# Shaping a minibinder against a DUF1798 family protein

The target, a DUF1798 family protein from Bacillales: MLDKIYMETLTVQLLQFTEKADKIYESVREEGKERDFYREVKPFVDEVDAVLKLWTPNMREWMKAEEFTHLFPQQIEQTANNLADVVVQAFFPKTSYKRFKSHIQSVRFILQNVLTEIQHKL

The starting 82-residue minibinder: SLEEEQVPLNEGEAERLRATLAEFKRQADEAAKDLAADLGGFYNLALQIIAKGKKATTRGQANEVVADFKFIAERMDRSAAQ

Predicted complex (target, then binder):
């Protein structure tokens, strides 16, 4: 059955990945150099993807079984896709600052709302 | 109406159209710049994956390279669609 503490842990991990991606972007943008895919990009992206593959389906099923007051299922799917995209784009020196920060802020906002609602259901 | 569509633009209307078209071009140029920047990043990653693929000597290595390329290509397609 659904483990609410497990879902809280996954959501915290995704928030930590979001903040790490933001820090990576600032460093990559400042340095201005392409990063090595197998040494730097793939390890991080695979880590994020592995958590998203657990989190997304479980959130989808949980929202069918229980009401979330400030969230809709479509926001879960959109946030998962947005996070999956921004963690790669964080490594591109020329990624648009405005667009990247907007996407990070959107992902952070939804994940913080999810975390809050999970904590109220514990 | 068809008759209304045939009315010539007055000077004010023509100037507003020119301003609108200039704004459209600015938006298109910005979108093209953003898209080019993202695709350049993906292209660099693709070249790195291809280079590793040229060194592959086992089925496992070949399978990893193909999977890595598909993974990046899917993200590139999503970025181009935004």
């Amino acid at each position: 059955m659904l483990d609410k503490i497990y879902m809280e842990t996954l959501t915290v991990q995704l928030l930590q990945f979001t903040e790490k991606a933001d820090k990576i972007y600032e460093s990559v943008r400042e340095e201005g150099k392409e990063r090595d895919f197998y040494r730097e990009v793939k390890p991080f992206v695979d880590e994020v993807d592995a958590v998203l593959k657990l989190w997304t389906p479980n959130m989808r099923e949980w929202m069918k079984a229980e009401e979330f007051t400030h969230l809709f299922p479509q926001q879960i799917e959109q946030t998962a896709n947005n996070l999956a995209d921004v963690v790669v784009q964080a490594f591109f020196p020329k990624t648009s600052y405005k667009r990247f920060k907007s996407h990070i802020q959107s992902v952070r906002f939804i994940l913080q709302n999810v975390l809050t609602e999970i904590q109220h259901k514990l | 109406s068809l008759e209304e569509e045939q009315v010539p633009l007055n000077e004010g209307e023509a100037e507003r159209l020119r301003a609108t078209l200039a704004e459209f071009k600015r938006q298109a140029d910005e979108a093209a710049k953003d898209l080019a920047a993202d695709l350049g990043g993906f292209y660099n990653l693709a070249l790195q994956i291809i280079a590793k693929g040229k060194k592959a000597t086992t089925r496992g290595q070949a399978n990893e390279v193909v999977a890595d390329f598909k993974f990046i290509a899917e993200r590139m397609d999503r970025s181009a669609a935004q």

The target site has a hydrophobic centre, including Phe37, Tyr38, Val41, Val88 and Phe92, bordered by charged residues such as Lys42, Asp85 and Arg99. The binder meets it mainly with helices 3 and 4 and the loop before helix 3.

All structures and binding outcomes here are computed, not measured. Each mutant is built on and compared with the baseline, the best design so far, and its substitutions are kept only where stated.

## The hydrophobic centre

Problem: Binder Ile72, in helix 4, rests against target Phe37. How does I72V compare with the baseline?

Solution: It probably matches it. Valine still reaches Phe37, so the extra methyl group seems dispensable.

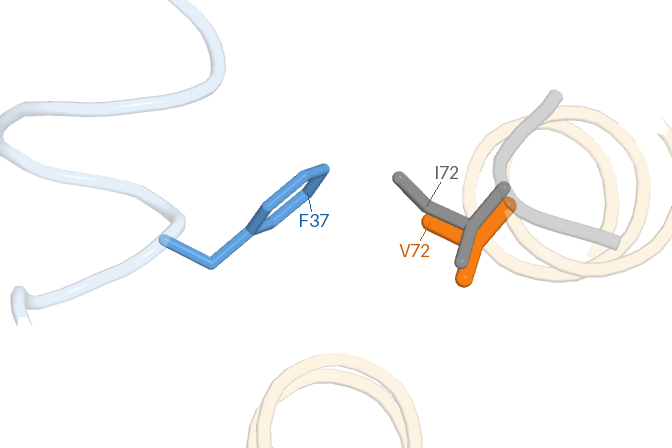
I72V beside target Phe37, with the old side chain gray, the new one orange and target residues blue. These views use one predicted model apiece and draw its polar contacts as dashes; a bond that most other predictions lack is treated as absent in the text.

Problem: Binder Leu45, in helix 3, contacts target Phe37, Val41 and Phe92. In helix 4, Ile72 meets target Phe37 and Ser79 grazes Gln89. Does L45S+I72L+S79N make the association less stable?

Solution: Yes, far less stable in the prediction, with no reliable placement of the binder. Losing leucine's hydrophobic surface is a plausible cause, though no substitution is isolated.

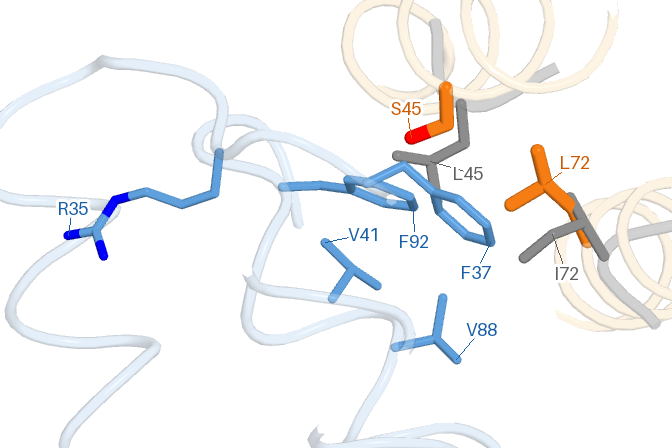
L45S and I72L near target Phe37, Val41 and Phe92.

## The loop and neighbouring helices

Problem: Binder Ala37, in the loop, lies against target Lys94. Is A37P a gain, a loss or a wash?

Solution: A large predicted gain, and the new baseline. Proline only brushes Lys94, but binder Phe42 now reaches target Gln89, and binder Glu64 meets target Lys42. Proline restricts the backbone and may hold the loop in a suitable shape.

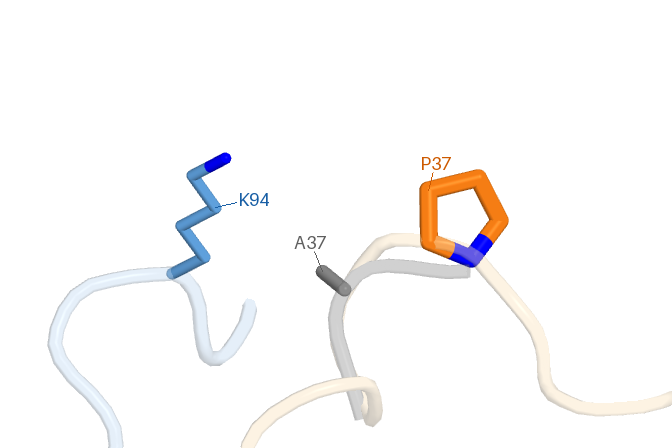
A37P beside target Lys94.

Problem: Binder loop residue Leu39 touches target Gln89, while Phe42 in helix 3 covers target Val88, Gln89 and Phe92. Is binding weaker or stronger with L39H+F42M?

Solution: It is predicted to be much weaker. Histidine retains Gln89, methionine retains only Phe92, and binder Gln48 loses its hydrogen bond to the target's Arg35 backbone. Either substitution could be responsible.

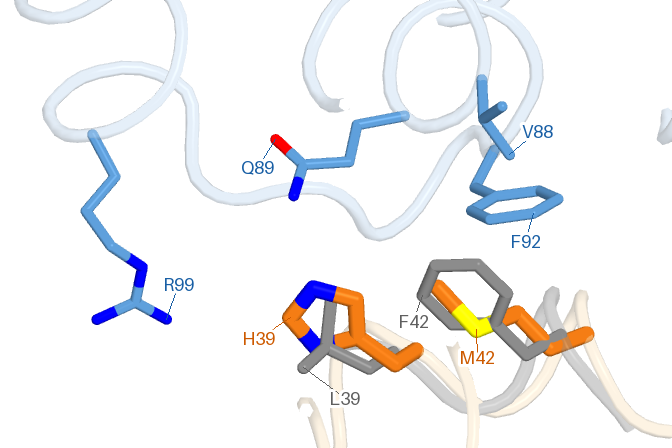
L39H and F42M near target Val88, Gln89 and Phe92.

Problem: Binder Ile49, in helix 3, sits against target Phe37 and Tyr38. In helix 4, Val65 skims target Tyr38 and Arg78 forms a salt bridge with target Asp85. Is I49L+V65M+R78S favourable or unfavourable?

Solution: Strongly unfavourable, as modelled. Leucine and methionine keep the old partners, while serine hydrogen-bonds to target Asn81 and Asp85. Binder Leu45 and Gln48 lose contacts, so both the missing charge and disturbed packing may contribute.

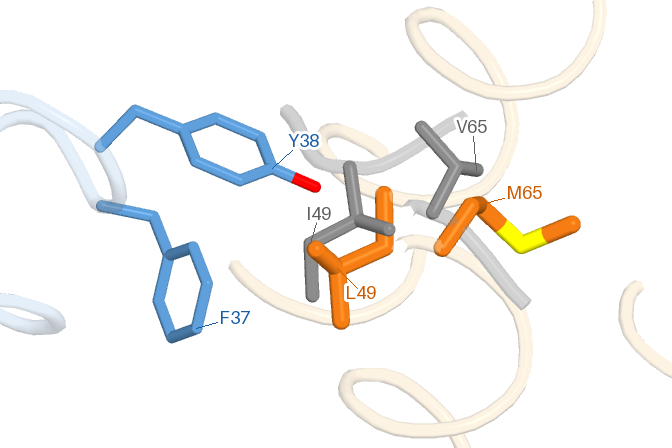
I49L and V65M beside target Phe37 and Tyr38.

Problem: Binder loop residue Asp38 forms a salt bridge with target Arg99, and Arg75 in helix 4 lightly contacts target Ala84, Asp85 and Val88. Does D38F+R75L gain or lose affinity?

Solution: It is predicted to lose a great deal, and no dependable complex emerges. Removing charges that complement the target may explain this.

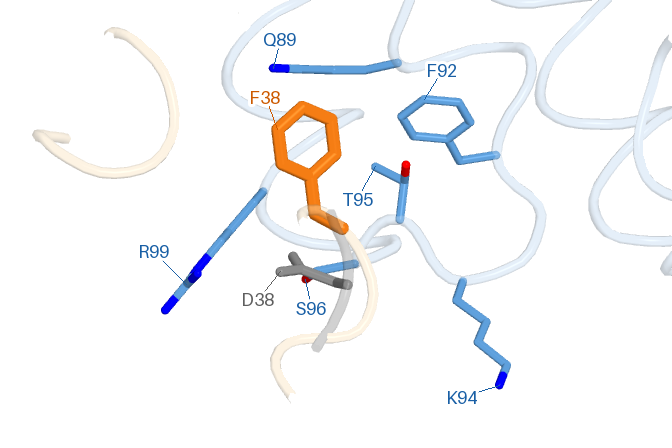
D38F near target Lys94, Thr95, Ser96 and Arg99.

Problem: Neither Ala36 in the binder's loop nor Asp77 in helix 4 touches the target consistently. How does A36P+D77K compare with the baseline?

Solution: It probably outperforms it, and both substitutions carry forward. Pro36 grazes target Arg99, while Lys77 makes no lasting contact. Binder Asp38 gains hydrogen bonds to the backbone of target Thr95 and Ser96. This suggests a better organised loop, although D77K may also contribute.

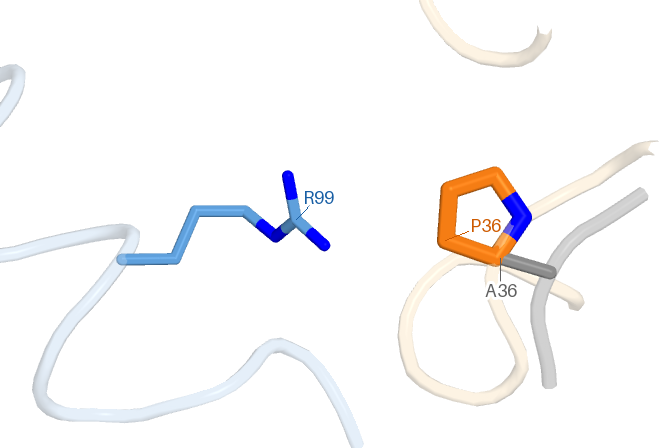
A36P beside target Arg99.

## The edges of the site

Problem: Binder Phe42 lies across target Val88, Gln89 and Phe92. Does F42I destabilise the association?

Solution: No, predicted stability is about the same, although isoleucine keeps only Phe92. Methionine loses the same contacts, so that loss alone seems insufficient to explain the L39H+F42M result.

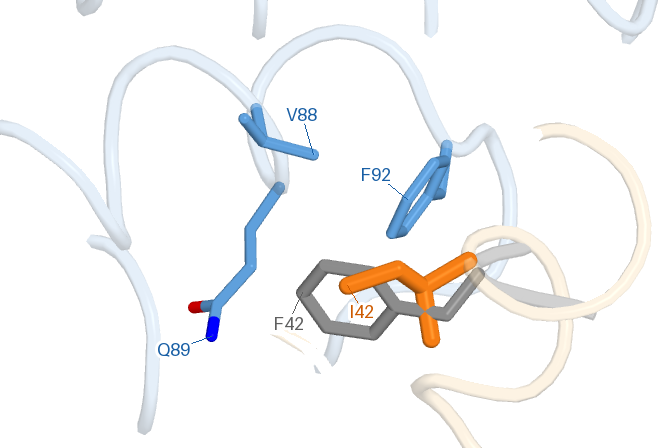
F42I near target Val88, Gln89 and Phe92.

Problem: Binder Glu64, in helix 4, forms a salt bridge with target Lys42. Is E64A a gain, a loss or a wash?

Solution: A predicted wash. Alanine gives up the contact, perhaps cheaply because binder Asp68 also pairs with that lysine.

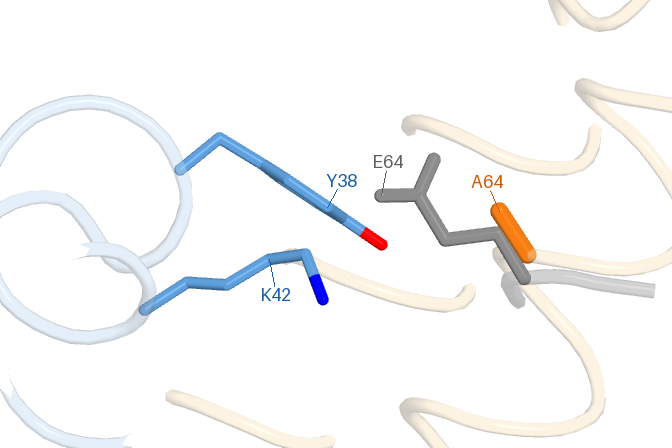
E64A near target Tyr38 and Lys42.

Problem: Binder Asn44, in helix 3, just reaches target Glu34. Is binding weaker or stronger with N44K?

Solution: Neither, according to the prediction. Lysine forms a salt bridge with Glu34, but the cost of shedding water may cancel the attraction.

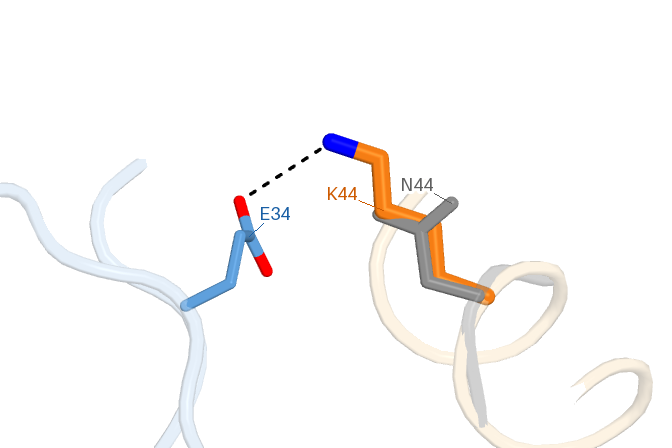
N44K beside target Glu34.

Problem: Binder Arg78 pairs with target Asp85. Is R78K favourable or unfavourable?

Solution: It looks neutral in the model. Lysine preserves the salt bridge, suggesting that either positive side chain serves.

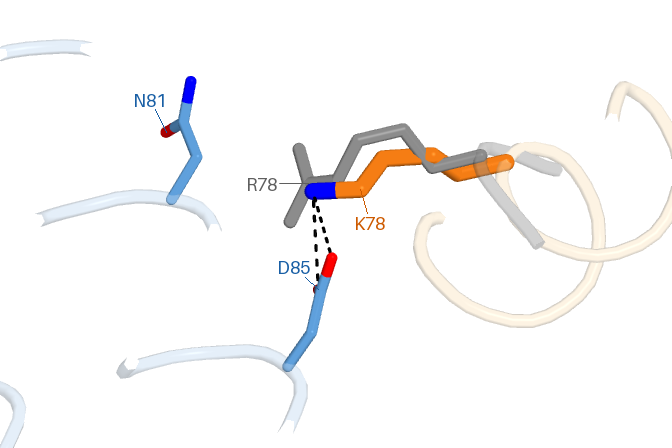
R78K near target Asn81 and Asp85.

Problem: Binder Pro36 brushes target Arg99, binder Leu39 contacts target Gln89 and Thr95, and binder Arg75 skims target Ala84 and Asp85. Does P36Q+L39D+R75F gain or lose affinity?

Solution: Predicted affinity falls sharply. Phenylalanine settles against target Asp85 and Val88, but both new loop residues disengage, and binder Asp38 loses its hydrogen bonds to the target backbone. A disrupted loop is a likely explanation.

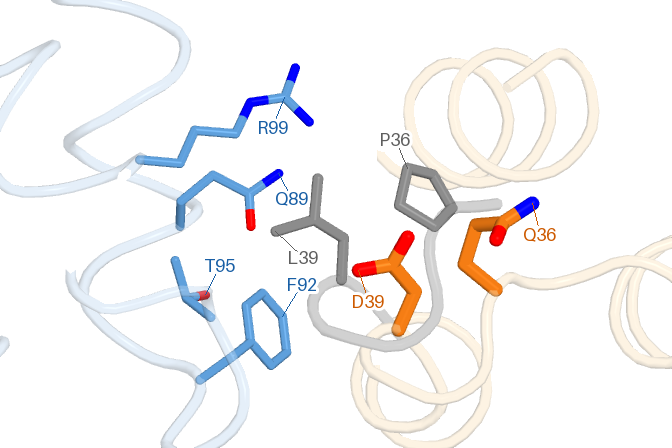
P36Q and L39D near target Gln89, Thr95 and Arg99.

## Across the helical face and loop

Problem: Binder Ile49 and Asp68 both touch target Phe37 and Tyr38. Asp68, in helix 4, also hydrogen-bonds to that tyrosine and pairs with target Lys42. How does I49W+D68E compare with the baseline?

Solution: It probably underperforms by a wide margin, and the binder's position becomes uncertain. Both side chains grow, so crowding around the target's aromatic rings is plausible.

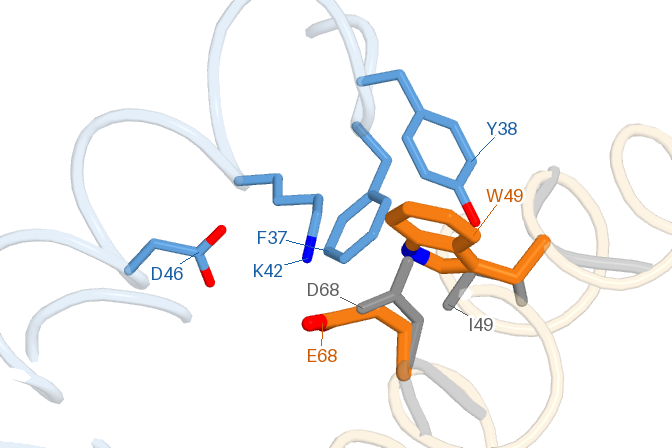
I49W+D68E laid onto the baseline's pose, near target Phe37, Tyr38, Lys42 and Asp46.

Problem: Binder Leu45 nestles among target Phe37, Val41 and Phe92, while binder Arg78 pairs with target Asp85. Does L45F+R78V make the association less stable?

Solution: Yes, modelled stability drops. Phenylalanine keeps leucine's partners and adds target Val88, whereas valine hardly reaches Asp85. The lost salt bridge may outweigh any added packing.

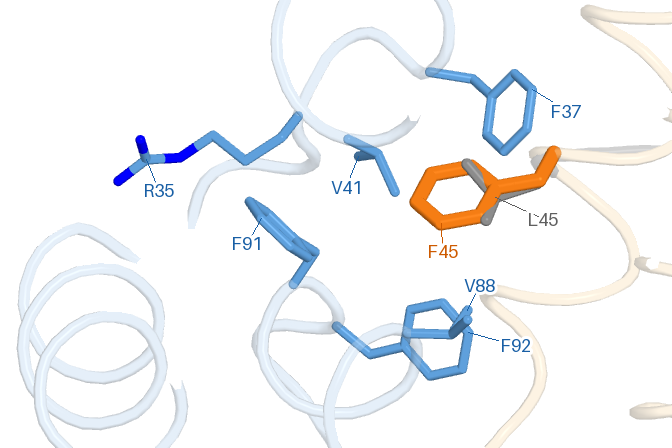
L45F among target Phe37, Val41, Val88 and Phe92.

Problem: Binder Asp38 bonds to target Thr95, Ser96 and Arg99. Binder Lys52, in helix 3, leans on target Tyr38, and binder Arg75 grazes target Ala84 and Asp85. Is D38L+K52L+R75Y a gain, a loss or a wash?

Solution: A large predicted loss, without a trustworthy bound arrangement. Leucine cannot reproduce aspartate's polar side-chain bonds, which may matter. However, both mutants that replace Asp38 also replace Arg75, so those effects remain entangled.

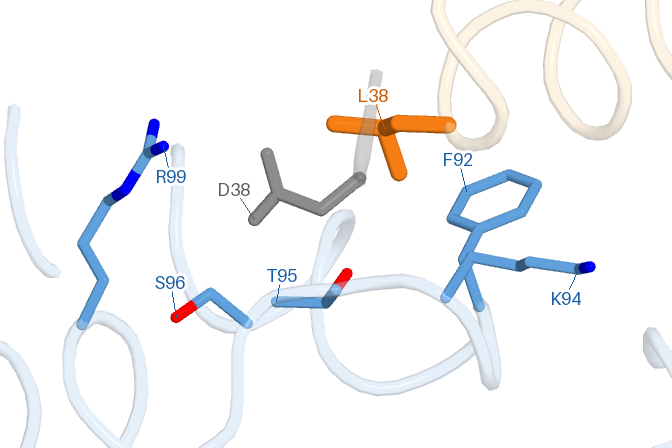
D38L near target Thr95, Ser96 and Arg99.

Problem: Binder Glu3, in helix 1, has no regular target partner. Binder Glu64 pairs with target Lys42, and binder Ser79 brushes target Gln89. Is binding weaker or stronger with E3P+E64Q+S79T?

Solution: Neither, as computed. Proline stays uninvolved, glutamine skims Lys42 and threonine still brushes Gln89. The Glu64 salt bridge again appears optional.

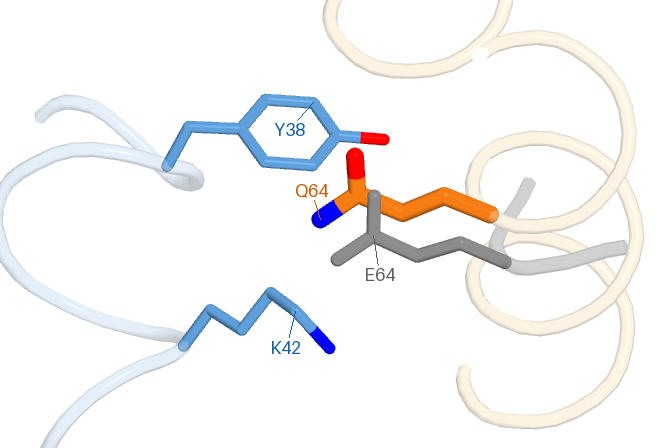
E64Q near target Tyr38 and Lys42.

Problem: Binder Asn44 lightly contacts target Glu34, and binder Arg78 bridges to target Asp85. Is N44K+R78L favourable or unfavourable?

Solution: Strongly unfavourable in the prediction. Lysine pairs with Glu34, but leucine scarcely meets Asp85, and binder Asp38, Phe42 and Leu45 lose contacts. Since N44K alone looks neutral on this baseline, R78L is the likely cause, probably through its lost charge.

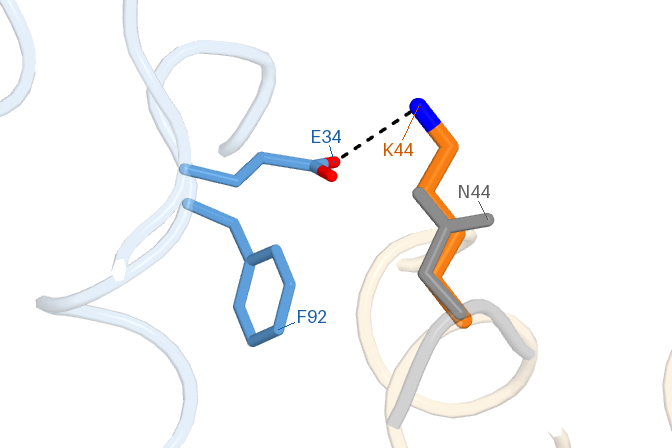
N44K near target Glu34 and Phe92.

Problem: Binder Phe42 covers target Val88, Gln89 and Phe92, binder Lys52 rests on target Tyr38, and binder Glu64 pairs with target Lys42. Does F42Y+K52Q+E64Q gain or lose affinity?

Solution: It gains predicted affinity and becomes the baseline. Tyrosine keeps the ring's contacts and adds a hydrogen bond to Gln89. Both glutamines retain the old partners, though the salt bridge goes. The new hydroxyl may explain the gain, but F42Y is not tested alone.

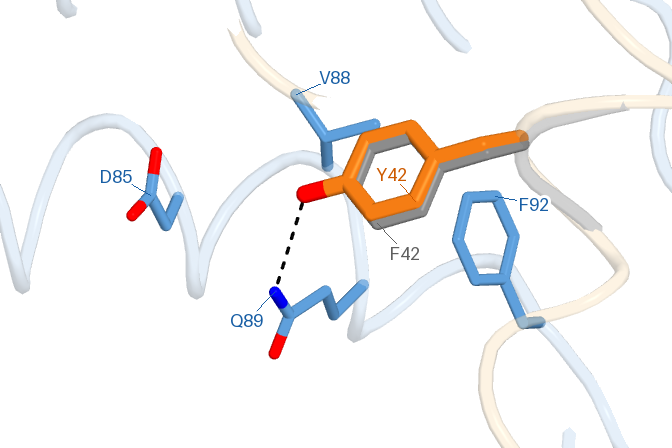
F42Y near target Asp85, Val88, Gln89 and Phe92.

## What the target wants

The best design carries A36P+A37P+F42Y+K52Q+E64Q+D77K and is predicted to bind far better than the start.

Its sequence: SLEEEQVPLNEGEAERLRATLAEFKRQADEAAKDLPPDLGGYYNLALQIIAQGKKATTRGQANQVVADFKFIAERMKRSAAQ

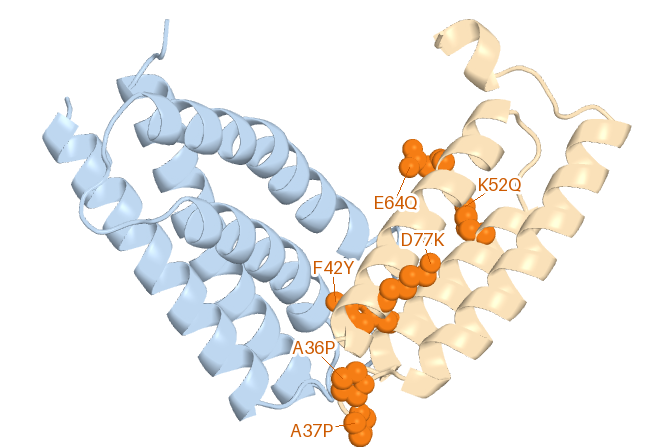
The final complex, with the target pale blue, the binder pale orange and side chains that differ from the start as orange spheres.

The predictions favour hydrophobic binder residues over the target's aromatic centre: Leu45, Ile49, and isoleucine or valine at 72. Alongside them, the best design keeps Gln48 bonded to the target backbone and Asp68 bonded to target Tyr38 and Lys42. Its Tyr42 combines packing with a hydrogen bond, although isoleucine is tolerated in place of the original phenylalanine.

In the binder's loop, the clearest predicted benefit comes from Pro37. Pro36 may help too, with Asp38 and Leu39 retained to engage the target around Thr95 and Arg99. At the rim, the predictions favour arginine or lysine at binder position 78, facing target Asp85, while salt bridges from positions 44 and 64 add little.

Above all, they argue against removing that positive charge at 78. More tentatively, because these substitutions come in combinations, they disfavour hydrophobic replacements for binder Asp38 and Arg75, polar residues at 39 or 45, and extra bulk at 49 and 68.